# Fitting a minibinder to a sesame UBN2 domain-containing protein

This site asks a binder to handle two kinds of chemistry side by side: a hydrophobic patch, and a polar stretch of acids, amides and exposed loop backbone. Covering either displaces water, and polar groups that lose water generally need new partners.

The target is a UBN2 domain-containing protein from Sesamum: MKEIYVVLDKHVRYTATKAFFGTKMIEGSSVQEHGIKMFSLIEKLEDLEIGLDNDTYINVILQFLPPSYDLFVVNCNMNGLEKPLHKLINILVKYEATTKKSAASALIGDASTSKAKDKGVRL

The starting design is a 65-residue minibinder that meets it with two helices: SGTRLLSARRQLRFVRRQKRRGRRMSPAQKEFGVAFAEMLLRNASPGERADVRRVVREIKRLLAQ

Modelled complex:
Amino acid sequence: MKEIYVVLDKHVRYTATKAFFGTKMIEGSSVQEHGIKMFSLIEKLEDLEIGLDNDTYINVILQFLPPSYDLFVVNCNMNGLEKPLHKLINILVKYEATTKKSAASALIGDASTSKAKDKGVRL
Amino acid sequence: SGTRLLSARRQLRFVRRQKRRGRRMSPAQKEFGVAFAEMLLRNASPGERADVRRVVREIKRLLAQ
């Protein structure tokens, strides 16, 4: 009897853990939306009594950032970042804004935009 | 690149810290810890794999205690 409940319980925990590990951020997507999704999965883990230390949550979240965050991940892991998760997400949002701003400036600098040059062509 | 090794070393540091502080990890926390460590090894690049395996072995040894 208890062995069946232990097996089912392990299956539920494994499924939740696998969902957590599978929440990889897609390159170019919003890191804030990714953080909201990760927090939702953390709540599910805690409901299953898999409450983890903040350091473990940081370690997992950093591991699933896309390659454009590799320098950020290295700095966090070498410096032993121990900030609360909400602060980690805020720092990531600022990092993302800096990275996207640089890329956008390069693209805009190469393309000229016209604001409706006139001409009023009629058909 | 080398981010799986850094993550594995971070996990090992965490597990060692829990033992130094006398904090018990629940069976569910140990199961999660093993699953995460094994995933790091599965996803390790060829250049870091041997080092990741060595770190993961120590993590599992400590979690089994």

All structures and binding effects here are inferred by computation, and none has been observed experimentally. Each round modifies the running best and is compared with it.

## Along helix 2

Problem 1. What follows from E to D at position 31, in binder helix 2?

Solution. The substitution is predicted to destabilize the complex, so the starting design stays. Binder E31 forms a salt bridge with target R13, while D31 finds no lasting partner. The charge is unchanged, but a side chain one carbon shorter probably cannot reach.

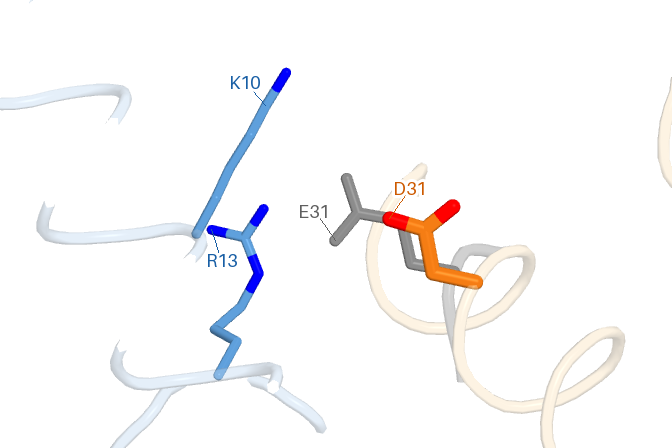
E to D at position 31, with the old side chain gray, the new one orange, and target K10 and R13 blue. Each close-up shows one of several predicted models, with close polar atoms joined by dashes; the text counts only contacts that most of the models share.

Problem 2. How does M to F at position 39, farther along helix 2, fare?

Solution. The variant is predicted to bind more tightly and becomes the running best. M39 rests against target F64, whereas F39 also reaches target F21 and K24. A broad, rigid ring plausibly suits this aromatic patch better than a flexible chain. Meanwhile, binder R4 replaces S7 in hydrogen bonding to target Q63, though it nears the like charge of target K24.

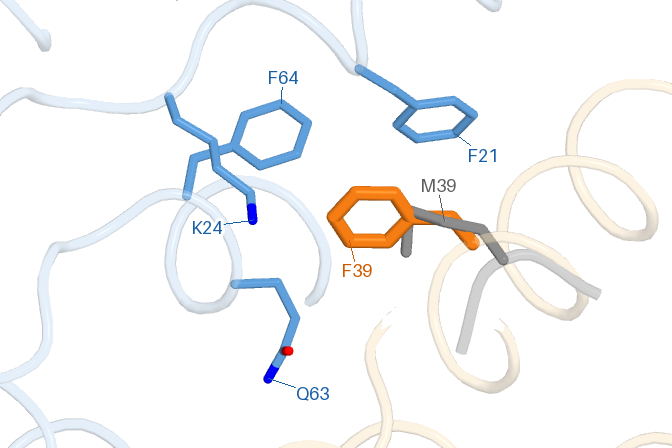
M to F at position 39, with target F21, K24, Q63 and F64.

## The acidic patch and the aromatic patch

Problem 3. What happens with F to N at position 14, in helix 1, together with A to I at position 35, in helix 2?

Solution. The predicted effect is strongly positive, and both substitutions join F39 in the running best. F14 merely lies against target D53. N14 hydrogen bonds to target D53 and T56 and touches D55, so an amide seems a better match for this polar surface. I35, like the smaller alanine, contacts target F21. Binder Q11 and Q18 also gain hydrogen bonds, to target T56 and D53 respectively. This round alone cannot divide the credit.

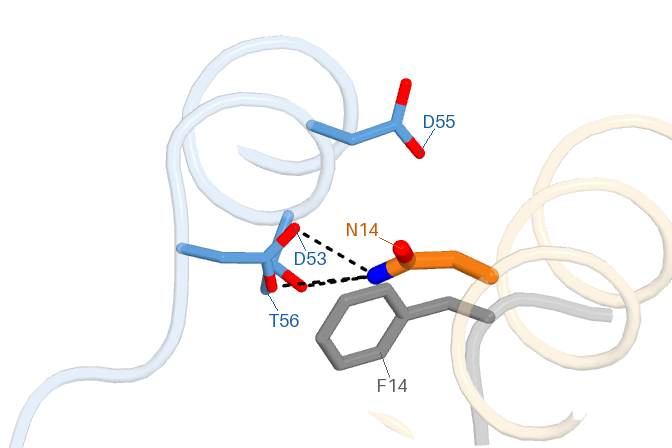
F to N at position 14, with target D53, D55 and T56.

Problem 4. What does F to Y at position 36, in helix 2, do?

Solution. It is predicted to destabilize the complex greatly and is dropped. Both rings contact target F21, N59, V60 and Q63, and tyrosine adds hydrogen bonds to the side chain and backbone of N59. However, binder S7 loses its side-chain bond to that residue, and binder T3 and Q11 lose bonds too. The hydroxyl may disrupt an existing polar network.

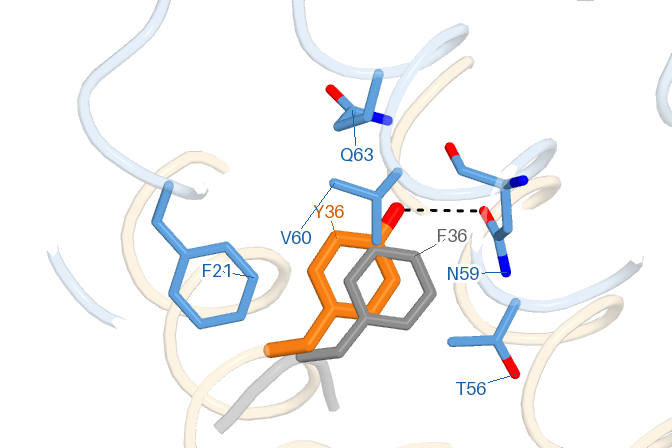
F to Y at position 36, with target F21, N59, V60 and Q63.

Problem 5. And F to H at position 36?

Solution. This variant is predicted to bind more weakly, so F36 stays. H36 still meets target F21, N59 and V60 but no longer Q63. Histidine is smaller and more polar, and together with tyrosine it suggests that this spot prefers a wholly nonpolar ring.

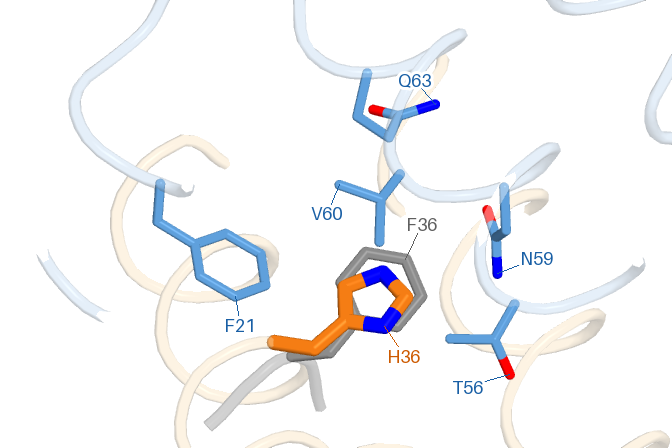
F to H at position 36, with target F21, N59, V60 and Q63.

Problem 6. What comes of F to V at position 39, in helix 2?

Solution. The predicted effect is strongly negative, and F39 is kept. In the running best, F39 leans on target F64. V39 touches both target F21 and F64, but its short branches probably fill the space less well. Farther away, binder N14 loses its hydrogen bonds to target D53 and T56.

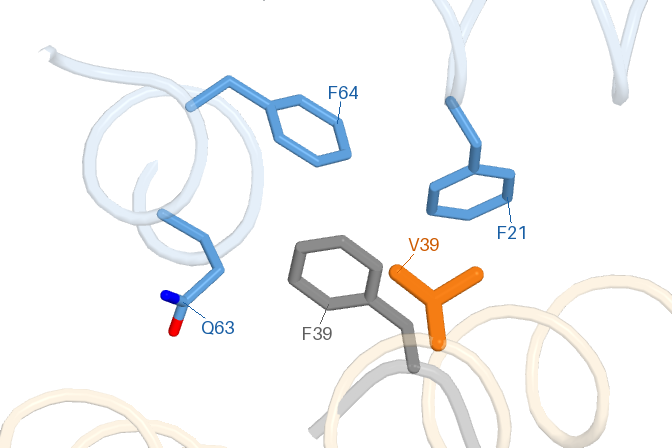
F to V at position 39, with target F21, Q63 and F64.

## Helix 1 and the middle of the site

Problem 7. How does the complex respond to R to E at position 10, in helix 1?

Solution. Binding is predicted to be much weaker, so R10 remains. Arginine forms a salt bridge with target D55 and hydrogen bonds to target N77 and the backbone of C76 and L81. Glutamate retains only a contact with target N59. It is shorter, cannot donate those bonds and shares the charge of D55, all likely reasons for the loss.

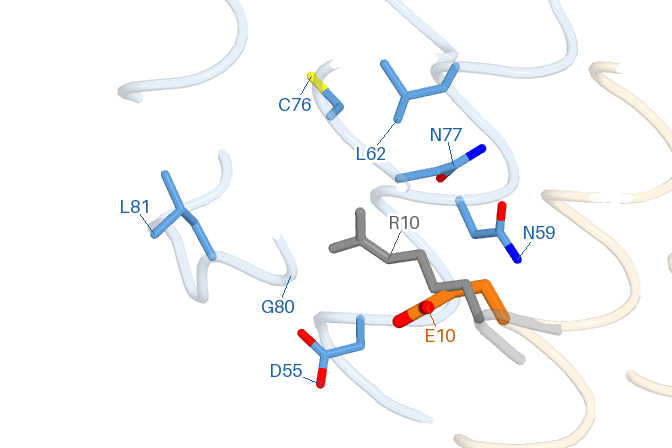
R to E at position 10, with target D55, N59, C76, N77 and L81.

Problem 8. What about S to V at position 7, a turn earlier?

Solution. Valine is predicted to destabilize the complex substantially and is set aside. S7 touches target Q63 and bonds to target N59 through both side chain and backbone. V7 keeps only the backbone bond, and binder R10 loses its salt bridge with target D55. Both the missing hydroxyl and the added bulk may matter.

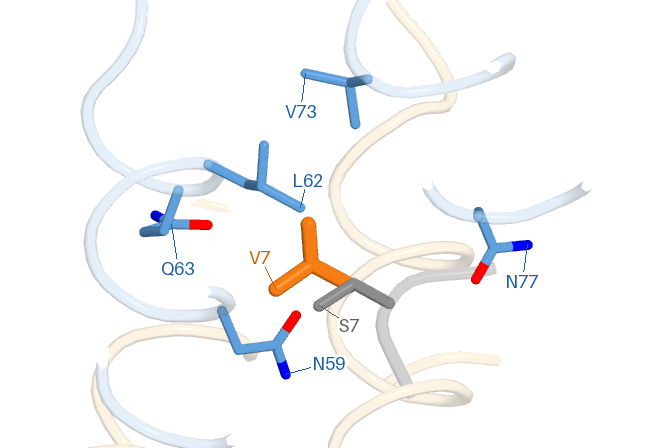
S to V at position 7, with target N59, L62, Q63 and V73.

Problem 9. What results from L to Y at position 6, in helix 1, plus F to I at position 36, in helix 2?

Solution. The predicted effect is strongly negative, and neither is kept. In the running best, L6 covers target V74 and M78, while F36 sits among target F21, N59, V60 and Q63. The variant cannot be placed reliably on the target, so its contacts are unknown. Reshaping two hydrophobic contacts may spoil the fit, but neither substitution can be singled out.

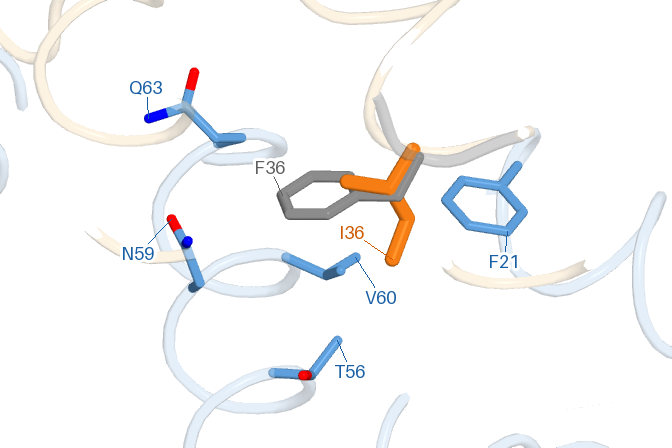
F to I at position 36, with the variant laid onto the earlier design's pose beside target F21, N59, V60 and Q63.

## The target's loop and the polar rim

Problem 10. How do Q to E at position 18, in helix 1, and Q to K at position 29, in helix 2, fare together?

Solution. The variant is predicted to bind more weakly, so both glutamines stay. Q18 hydrogen bonds to target D53, whereas E18 has no stable contact, perhaps because the acids repel. Q29 bonds to the backbone of target G51 and touches I50 and L52, of which K29 keeps only L52. Either loss could be responsible.

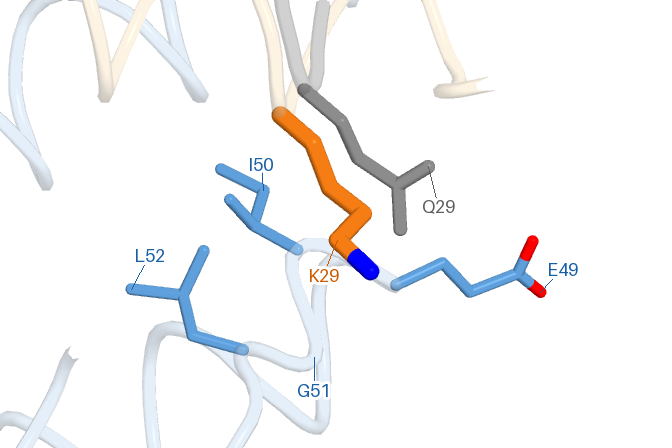
Q to K at position 29, with target E49, I50, G51 and L52.

Problem 11. What follows from Q to R at position 11, in helix 1, with A to K at position 28, in helix 2?

Solution. The pair is predicted to destabilize the complex severely and is discarded. Beforehand, Q11 bonds to target T56 and A28 nestles against target I50. Afterward, no trustworthy arrangement of the complex emerges. Long, charged side chains may be hard to accommodate, but there are no contacts to confirm this.

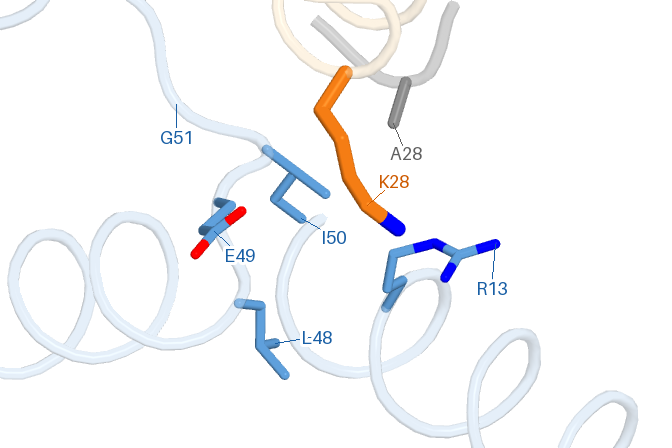
A to K at position 28, with the variant overlaid on the earlier design's pose near target R13, E49 and I50.

Problem 12. What does R to Y at position 13, in binder helix 1, do?

Solution. Much weaker binding is predicted, and the arginine stays. Binder R13 only grazes target N77, and Y13 has no persistent partner. Elsewhere, binder N14, M25 and F32 lose contact with target D55, L52 and Y57 respectively. The contacts at position 13 itself do not explain so large an effect.

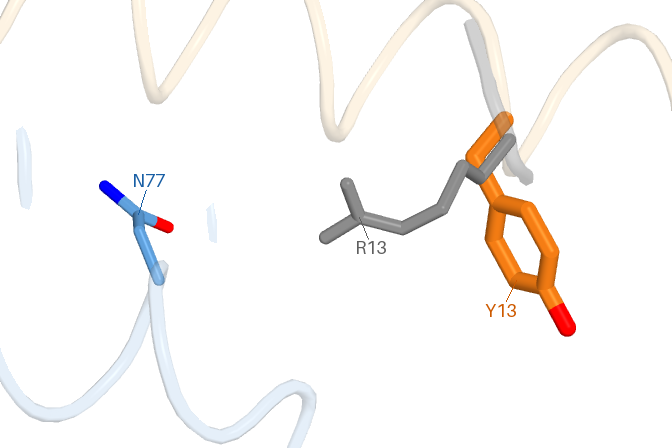
R to Y at binder position 13, with target N77.

Problem 13. What comes of N to D at position 14, in helix 1, alongside S to K at position 26, in the binder's loop?

Solution. The predicted effect is strongly negative, leaving the running best unchanged. D14 gives up the hydrogen bonds to target D53 and T56 and brings a negative charge close to target D55. Position 26 only brushes target E49 with either side chain. Repulsion at position 14 is the likelier cause, although it is not tested alone.

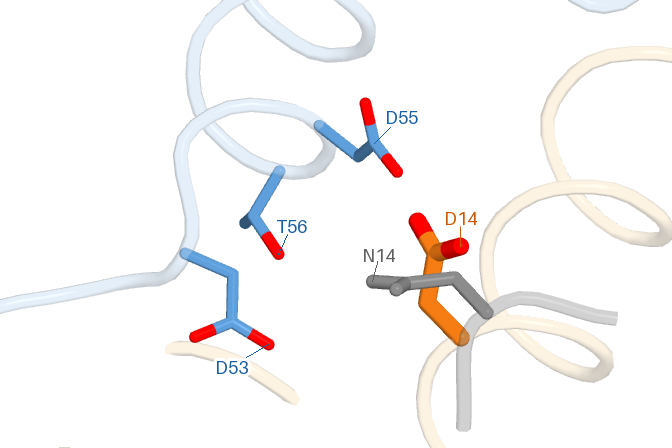
N to D at position 14, with target D53, D55 and T56.

Problem 14. What happens with N to F at position 14, which restores the starting residue?

Solution. The reversal is predicted to destabilize the complex, so N14 is retained. F14 lies against target D53 without the amide's hydrogen bonds, and binder Q11 and Q18 lose theirs as well. Because I35 stays in place, this round isolates a predicted benefit from asparagine, probably its ability to bond to an acidic patch without adding negative charge.

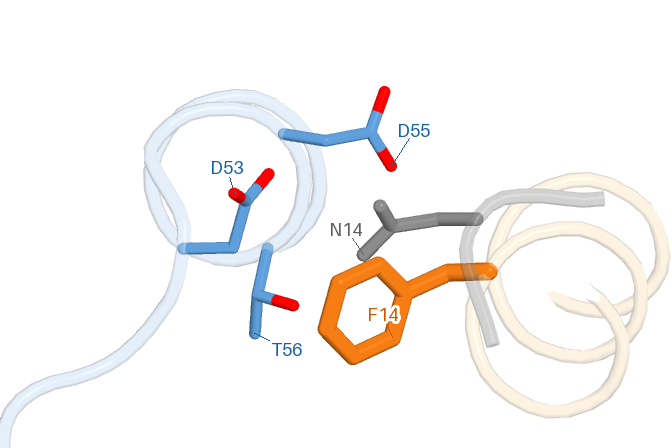
N to F at position 14, with target D53, D55 and T56.

Problem 15. How about R to L at position 4, in helix 1, with A to G at position 28, in helix 2?

Solution. This variant is predicted to bind far more weakly and is dropped. L4 touches target Q63 but lacks arginine's hydrogen bond to it. G28 only skims target R13 and I50, whereas A28 rests on I50. Glycine may also loosen the helix. A regained salt bridge between binder E31 and target R13 apparently does not compensate, and the two substitutions' effects cannot be separated.

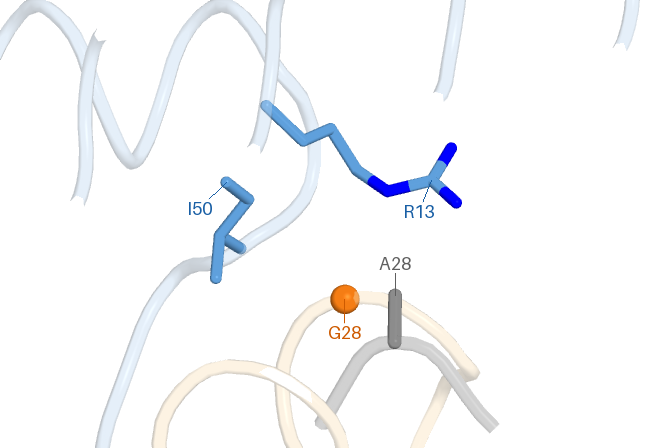
A to G at position 28, with target R13 and I50.

Problem 16. What is the effect of Q to A at position 29, in helix 2?

Solution. The predicted effect is negative, and Q29 stays. Alanine still touches target I50 but loses target L52 and the hydrogen bond to the G51 backbone. The earlier lysine also lacks that bond, suggesting that glutamine's reach and amide suit this loop.

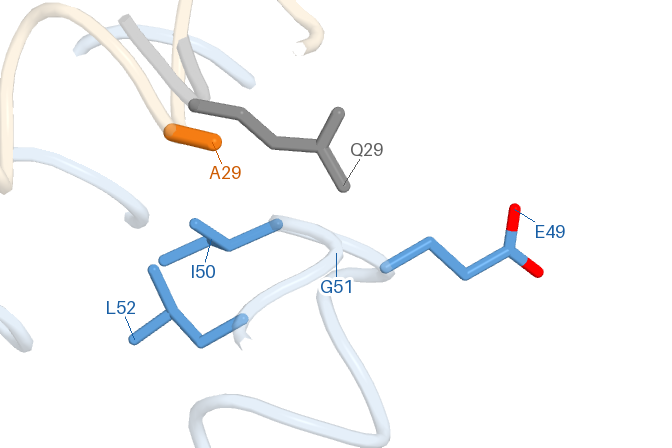
Q to A at position 29, with target E49, I50, G51 and L52.

## The start of helix 1

Problem 17. How does S to F at position 7 fare?

Solution. It is predicted to destabilize the complex greatly, so S7 remains. The ring adds contacts with target L62 and V73 but forfeits the side-chain bond to target N59, and binder L6 comes away from target V74 and M78. As with valine, a larger nonpolar group seems to cost both a hydrogen bond and its neighbors' fit.

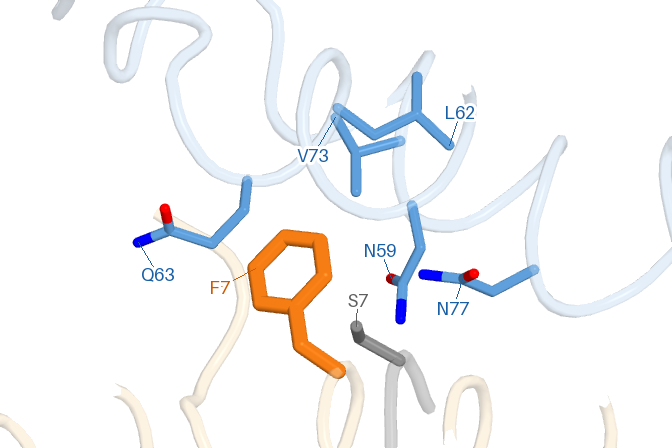
S to F at position 7, with target N59, L62, Q63 and V73.

Problem 18. What follows from L to N at position 6?

Solution. The variant is predicted to bind much more weakly, and L6 is kept. Leucine lies against target V74 and M78, while asparagine makes only glancing contact with target N77. Though similar in size, the amide is probably too polar for this hydrophobic spot.

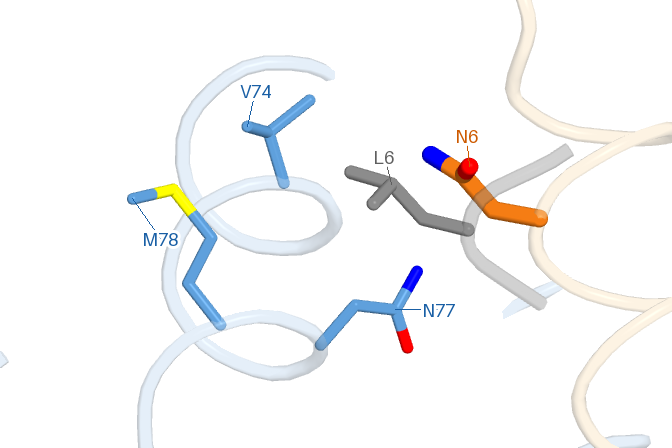
L to N at position 6, with target V74, N77 and M78.

## What this target wants from a binder

The overall best carries M to F at position 39, F to N at position 14 and A to I at position 35, and is predicted to bind far more tightly than the start.

Its sequence is: SGTRLLSARRQLRNVRRQKRRGRRMSPAQKEFGVIFAEFLLRNASPGERADVRRVVREIKRLLAQ

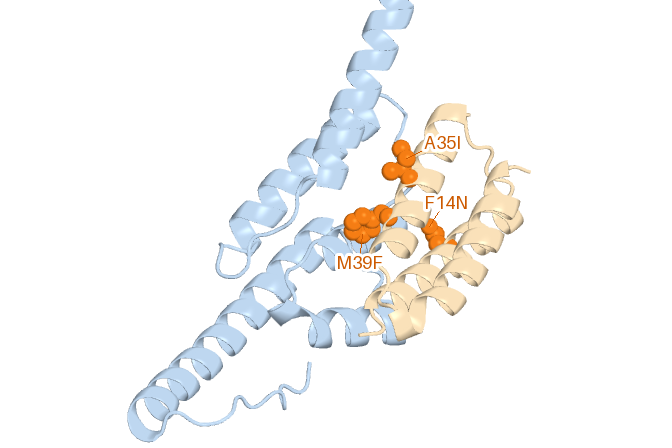
The whole final complex, with the target pale blue, the binder pale orange and the side chains that differ from the start as orange spheres.

On binder helix 1, the predictions favor hydrophobic L6 against target V74 and M78, small polar S7 bonding to target N59, and positive R10 reaching target D55 and nearby backbone. They also favor neutral amides: N14 beside target D53 and T56, with Q11 and Q18 supported only by paired substitutions.

On helix 2, they favor Q29 at the target's loop and nonpolar rings at positions 36 and 39, over target F21, V60 and F64. Binder F32 and I35 share this patch, though F32 is never varied and I35 is never introduced alone. Binder R13 and E31 outperform their tested replacements despite lacking firm contacts in the final model.

The predictions disfavor an acid at position 10 and probably 14, bulky nonpolar groups at 7, polar side chains at 6 and 36, and a small one at 39. They also favor preserving the surrounding network, since several variants that gain contacts lose others and are predicted to bind more weakly.